Student: What surface of the target does the binder cover?

Tutor: A mostly helical face of the conjugal transfer protein TraK from Caballeronia, where nonpolar side chains lie among charged and polar ones. The structures and binding effects we discuss are all model predictions, not experimental findings.

Student: These are the starting sequences.

TraK: MEKMSLSQRIAAQVLAESTGPSGAVNRATFLGIQSEVQRAIEEGWSILAIHRALQDSGVISFGYQAFRRYVKALIIDKNLAGIRTNQR

The minibinder: HHPNLTPEQKKKRRKQLKKDIIDTQTDLIQEGKEYPRRMRIIAKAIAKAAKEGDEKGLKKALKDARIYNRLYIDDPIHLKAFIPDYKRQLAAL

This is the structural model for those sequences.
């Protein structure tokens, strides 16, 4: 899969430049691993377990509350939007 | 237990703990409003797939229901548990 969404391209730019506010860097970090997080959720892992594994391995530095907000905004809300579009 | 923190470090930690408590409480209230609305969307997807005989769509919608229940019912038990822990840390400063 060679295509990236616009959000993923922006995230890669922010990470490469390390120039944004810390919240932008955290969001960009999450976007870079979003597919892996989504797969873990679909496999049945809790949000807490996923966060712990990512934080312990140094992939993310932000806490559970921020991670939970990113999961809701970037995975759950996108999935719901797709479902609602098909219901019309 | 924070025997080696300076007064300024204690002040910063107090501020962060108070913010974490408020943010956690706010998140729980917001999630309580979100859950019924989101589950209605999934329930409609289940009903539509069942009516149309769409077995792939039904499996997907049931999977979504399980994921969203875990996210909004099971996982917030852990989030709720953070509040007493933050309060214990705050009291120990």
């Amino acid at each position: 899969m060679e295509k990236m969404s616009l959000s993923q391209r922006i995230a890669a730019q922010v990470l490469a430049e390390s120039t944004g506010p810390s919240g932008a860097v955290n969001r960009a970090t999450f976007l870079g691993i979003q597919s892996e997080v989504q797969r873990a959720i679909e496999e049945g892992w809790s949000i807490l377990a996923i966060h712990r594994a990512l934080q312990d391995s140094g992939v993310i530095s932000f806490g559970y509350q921020a991670f939970r907000r990113y999961v809701k905004a970037l995975i759950i809300d996108k999935n719901l939007a797709g479902i609602r579009t098909n219901q019309r | 237990h924070h025997p080696n923190l300076t007064p300024e470090q204690k002040k910063k930690r107090r501020k962060q703990l108070k913010k974490d408590i408020i943010d956690t409480q706010t998140d729980l209230i917001q999630e309580g409003k979100e859950y019924p609305r989101r589950m209605r969307i999934i329930a409609k997807a289940i009903a539509k797939a069942a009516k149309e005989g769409d077995e792939k769509g039904l499996k997907k919608a049931l999977k979504d229901a399980r994921i969203y229940n875990r996210l909004y019912i099971d996982d917030p038990i852990h989030l709720k548990a953070f509040i007493p822990d933050y309060k214990r840390q705050l009291a120990a400063l």

The binder meets TraK with two helices, and each variant is built on the best design so far, the template. What happens with R70Q, L79N and F82L together in the second helix?

Tutor: That variant underperforms the template in silico. Binder position 70 trades a hydrogen bond to the backbone of TraK's I41 for one to the backbone of W45. Position 79 stops packing against TraK's Y64 and hydrogen-bonds to Q65, while the leucine at 82 still touches Y64. Less cover for that aromatic ring may hurt, but the three mutations can't be separated here.

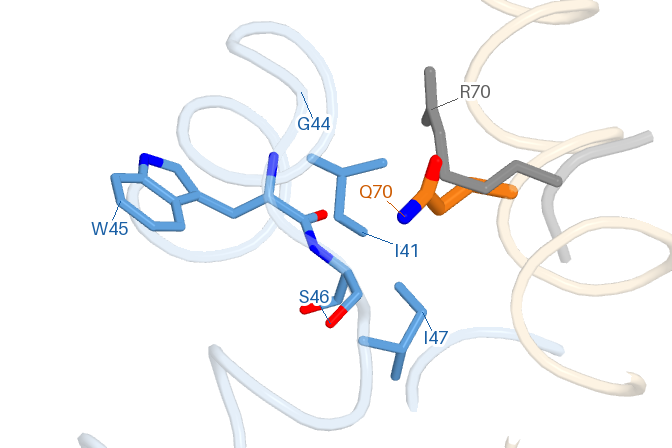
R70Q near TraK's I41, G44, W45, S46 and I47, with the old side chain gray, the new one orange and target residues blue. The close-ups each come from a single predicted structure, whose polar contacts are dashed; a bond that most other predictions lack is treated as absent in the text.

Student: What about L79E alone?

Tutor: It outperforms the template in silico and is carried forward. The leucine only packs against TraK's Y64. Glutamate keeps that contact, adds a hydrogen bond to Y64, and both packs against and forms a salt bridge with TraK's R68. The binder's D75 now pairs with R68 too, though it loses contact with S46 and I47. An acid with a short nonpolar stem seems well suited to a site shared by tyrosine and arginine.

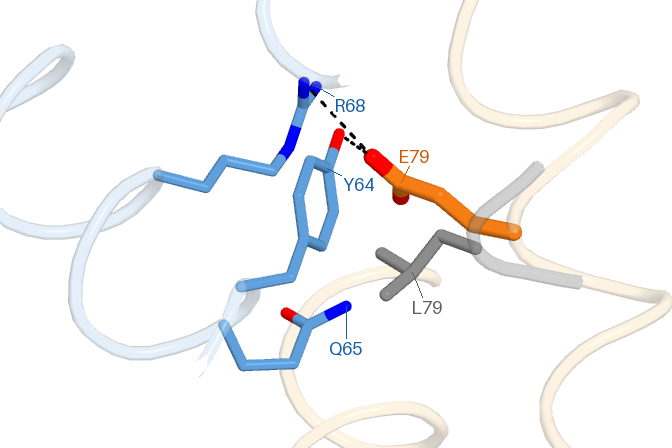
L79E with TraK's Y64, Q65 and R68.

Student: And D75N, a turn away on the same helix?

Tutor: In silico it underperforms by a wide margin. The template's aspartate forms a salt bridge with TraK's R68, whereas the variant yields no reliable binding pose. Asparagine is nearly the same size but neutral, which suggests that the charge matters.

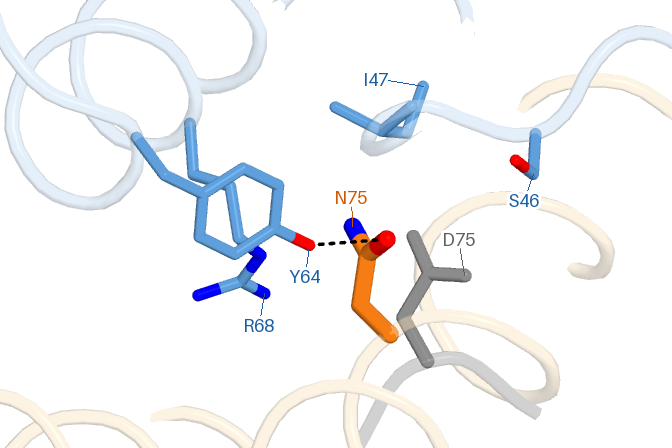
D75N with TraK's S46, I47, Y64 and R68.

Student: How does R38D fare, in the first helix?

Tutor: This one outperforms in silico, so it joins L79E in the template. The arginine forms a salt bridge with TraK's D77 and leans on L80. Aspartate still touches L80 but puts a negative charge near D77, which would normally be unfavorable. Elsewhere, the binder's Y68 gains a hydrogen bond to TraK's N79, and its D75 regains one to the backbone of I47. Those shifts may compensate, but the local contacts don't explain the gain.

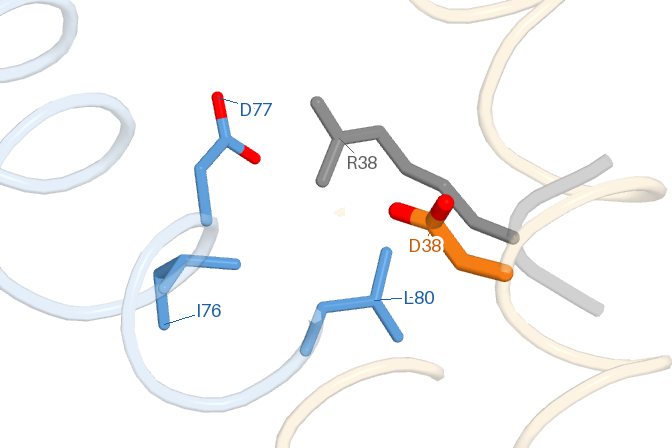
R38D with TraK's I76, D77 and L80.

Student: What if E79D shortens the acid at binder position 79?

Tutor: The variant heavily underperforms the template in silico. Aspartate retains the salt bridge with TraK's R68 and the hydrogen bond to Y64, but with one less methylene it no longer packs against Y64. Charge alone is apparently not enough, and reach probably counts as well.

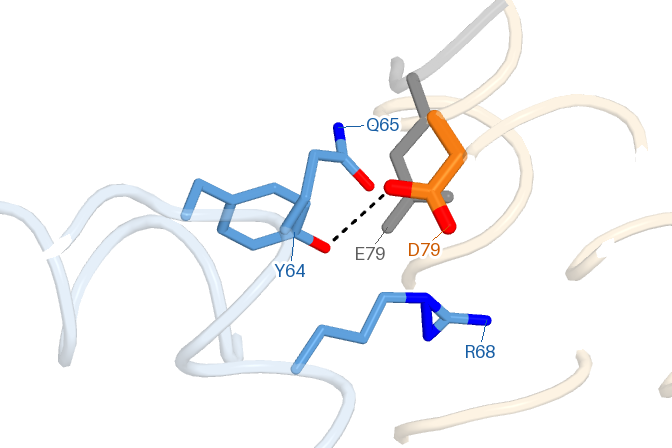
E79D with TraK's Y64, Q65 and R68.

Student: What does R70Q do by itself?

Tutor: It underperforms sharply in silico. In the template, the arginine rests on TraK's G44 and hydrogen-bonds to the backbone of I41 and G44. Glutamine merely grazes W45, S46 and I47, and the binder's Y68 loses hydrogen bonds to TraK's I76 and N79. The smaller side chain may be unable to fill this edge of the site.

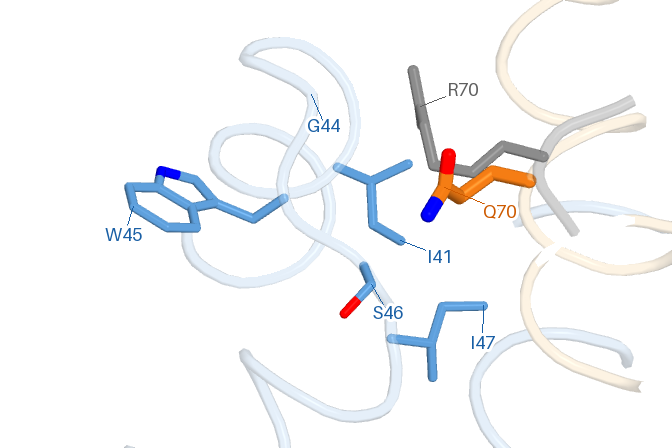
R70Q with TraK's I41, G44, W45, S46 and I47.

Student: How about E34Q, R70W and L71W in one variant?

Tutor: Together they outperform the template in silico, and all three are kept. At binder position 34, a salt bridge with TraK's K72 becomes a hydrogen bond. Tryptophan at 70 gives up the arginine's backbone hydrogen bonds and lies against TraK's I41, S46 and I47. At 71, leucine already touches TraK's R68, K72 and I76, and tryptophan adds I47 and V71 while keeping the backbone hydrogen bond with R68. Broad rings plausibly bury more of this nonpolar patch, including the hydrocarbon stems of the basic residues, but no single mutation can be credited.

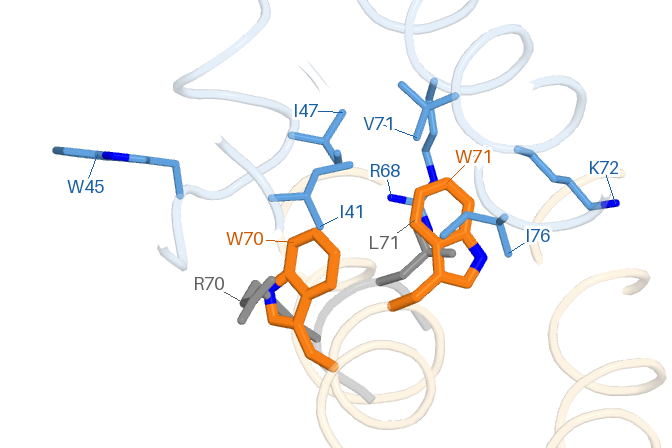
L71W and R70W with TraK's I41, W45, I47, R68, V71, K72 and I76.

Student: Does F82H change anything, toward the end of the second helix?

Tutor: Yes, it greatly underperforms in silico. Phenylalanine spans TraK's L48 and Y64, while histidine touches only Y64, and the binder's E79 stops packing against that tyrosine too. The binder's Y86 gains a hydrogen bond to TraK's Q65, yet a smaller, more polar ring seems a poor match for this hydrophobic spot.

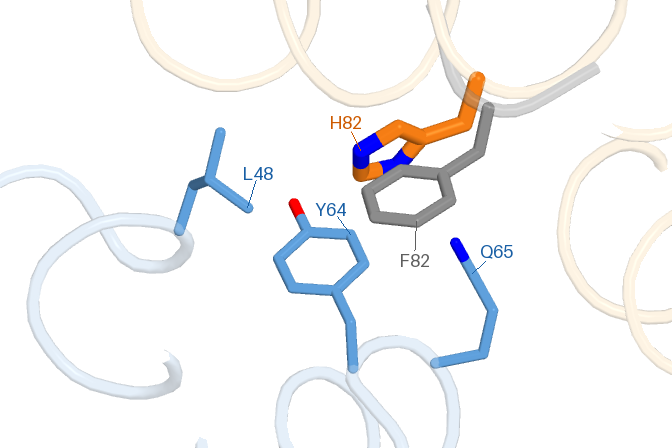
F82H with TraK's L48, Y64 and Q65.

Student: And E79V?

Tutor: Valine there underperforms glutamate in silico, by a long way. It still packs against TraK's Y64 and R68, but the salt bridge with R68 is gone. Taken with leucine and aspartate, this suggests that binder position 79 does best with both negative charge and enough length to lie against the tyrosine.

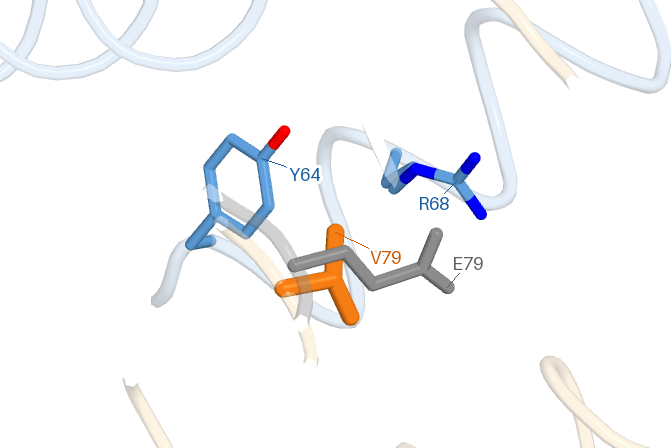
E79V with TraK's Y64 and R68.

Student: What comes of I41V, in the binder's first helix?

Tutor: It performs about level with the template in silico, so isoleucine stays. Both side chains nestle against TraK's L80, I83 and R84, and the backbone hydrogen bond with Q87 persists. The extra carbon of isoleucine appears to add little.

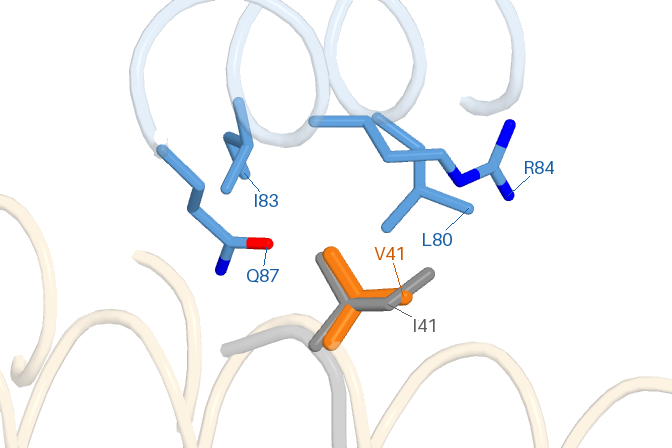
I41V with TraK's L80, I83, R84 and Q87.

Student: What about reversing the charge with D27K?

Tutor: The result is a variant that underperforms drastically in silico. The aspartate sits against TraK's R69 and forms a salt bridge with it, but with lysine there is no dependable model of the complex. A positive charge facing R69, with TraK's R68 and K72 nearby, is likely repelled.

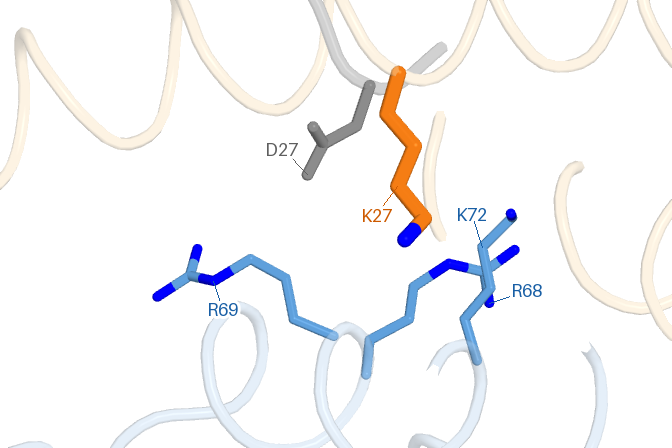
D27K with TraK's R68, R69 and K72.

Student: And D20V, earlier in that helix?

Tutor: In silico it strongly underperforms the template. The aspartate only brushes TraK's Q65, whereas valine packs against it, and the binder's R66 and I67 gain contacts with TraK's E42. These contacts don't account for the drop. Losing an acid near a basic surface, or valine's weak preference for helices, could contribute, but both are guesses.

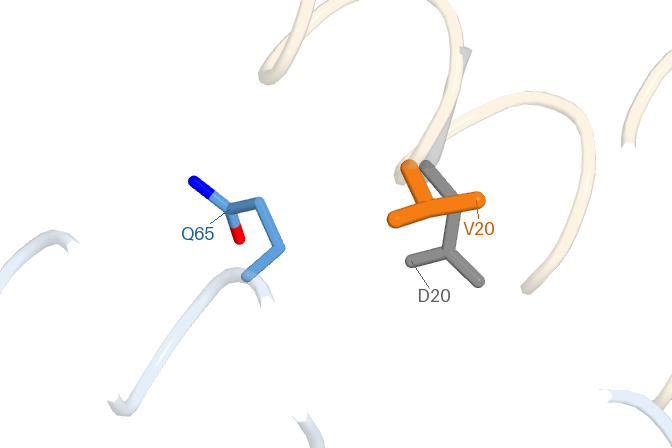
D20V with TraK's Q65, the old binder overlaid on the new pose.

Student: How does the binder respond to I41R?

Tutor: It underperforms severely in silico. The isoleucine's contacts with TraK's L80, I83 and R84 give way to a prediction with no trustworthy pose. Since valine is tolerated, the likely trouble is a long, charged side chain among nonpolar residues and beside another arginine.

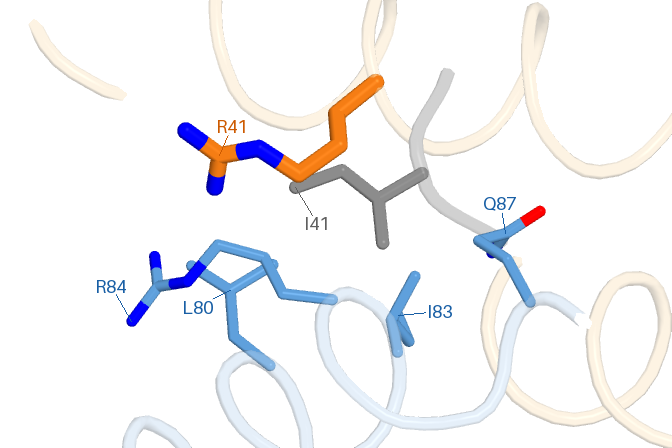
I41R with TraK's L80, I83, R84 and Q87.

Student: What does D64Y do in the second helix?

Tutor: The template outperforms this variant in silico. Its aspartate hydrogen-bonds to TraK's N79 and touches I83. Tyrosine packs against both but forfeits the hydrogen bond. The binder's Y68 also loses its bond to N79, and the binder's I41 loses contact with I83, so the ring may disturb the fit of its neighbors.

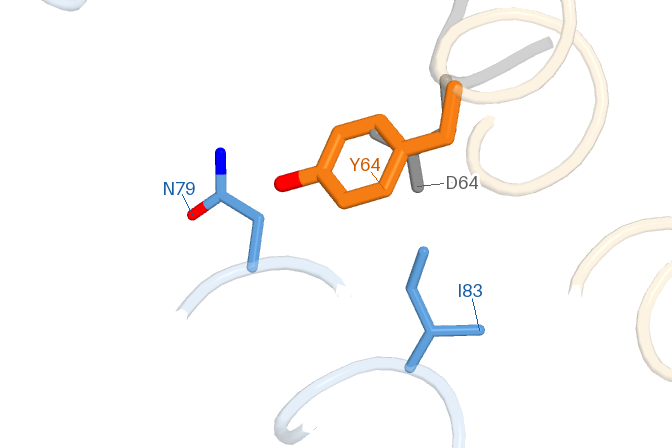
D64Y with TraK's N79 and I83.

Student: And Y68V in the binder?

Tutor: That underperforms by a large margin in silico. The tyrosine packs against TraK's I76 and L80 and hydrogen-bonds to their backbone and to N79. Valine scarcely reaches L80, and the binder's D64 loses its bond to N79 as well. Tyrosine probably suits the spot because its ring covers nonpolar surface while its hydroxyl finds polar partners.

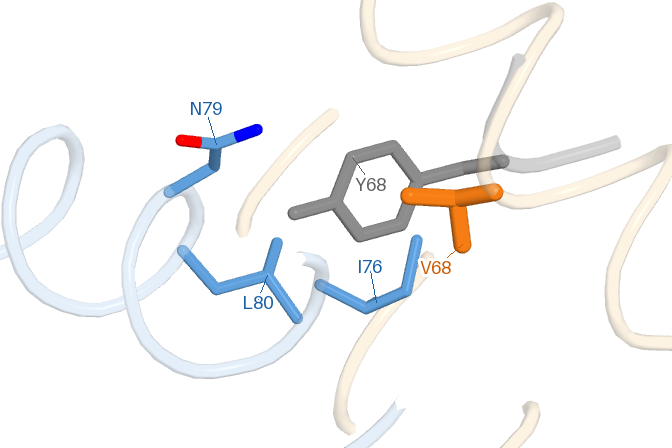
Y68V with TraK's I76, N79 and L80.

Student: What happens with D64S?

Tutor: Serine underperforms aspartate in silico. It preserves the hydrogen bond to TraK's N79 but no longer touches I83. As with D64Y, the binder's Y68 loses its bond to N79 and the binder's I41 loses I83. Aspartate may have the size and polarity to hold this cluster together.

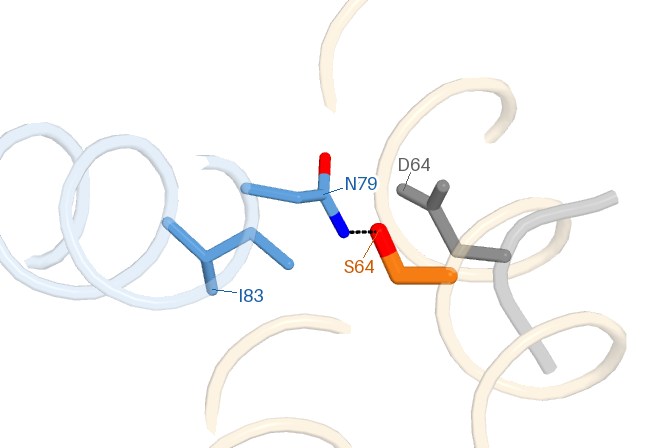
D64S with TraK's N79 and I83.

Student: Which design is best overall?

Tutor: The template carrying E34Q, R38D, R70W, L71W and L79E. It far outperforms the starting design in silico, and its interface is predicted with confidence.

Its sequence is: HHPNLTPEQKKKRRKQLKKDIIDTQTDLIQEGKQYPRDMRIIAKAIAKAAKEGDEKGLKKALKDARIYNWWYIDDPIHEKAFIPDYKRQLAAL

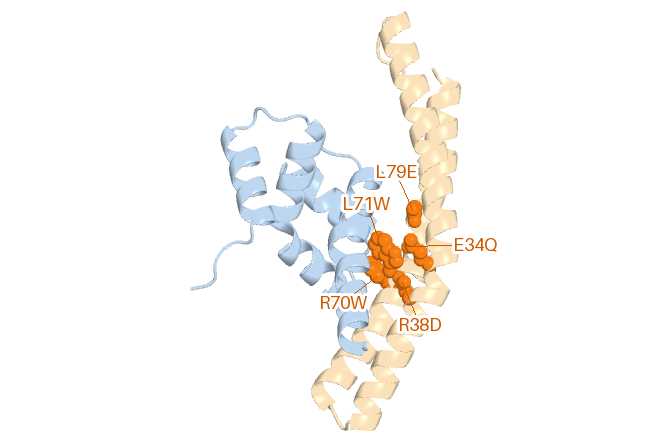
The final complex, with TraK pale blue, the binder pale orange and the side chains that differ from the start as orange spheres.

Student: So what does TraK want from a binder?

Tutor: The predictions favor acids facing its basic residues: aspartate at binder position 27 for R69, and aspartate at 75 and glutamate at 79 for R68, with the glutamate also lying against TraK's Y64. The binder's D23 and E31 add salt bridges to the same arginines, though neither is varied here.

They also favor aromatic cover for the nonpolar patches: tyrosine at binder position 68 over TraK's I76 and L80, and phenylalanine at 82 over L48 and Y64. Tryptophans at 70 and 71 fit around TraK's I47, but their support comes only as a group with E34Q. Binder position 41 takes isoleucine or valine against TraK's L80 and I83, and 64 prefers aspartate beside TraK's N79. Aspartate is also favored at 38 over arginine and at 20 over valine, for reasons the contacts leave unclear.

The changes to avoid, by these predictions, are positive charge at binder positions 27 or 41, loss of the acid at 75 or 79, a shorter acid at 79, and smaller side chains at 68, 70 or 82.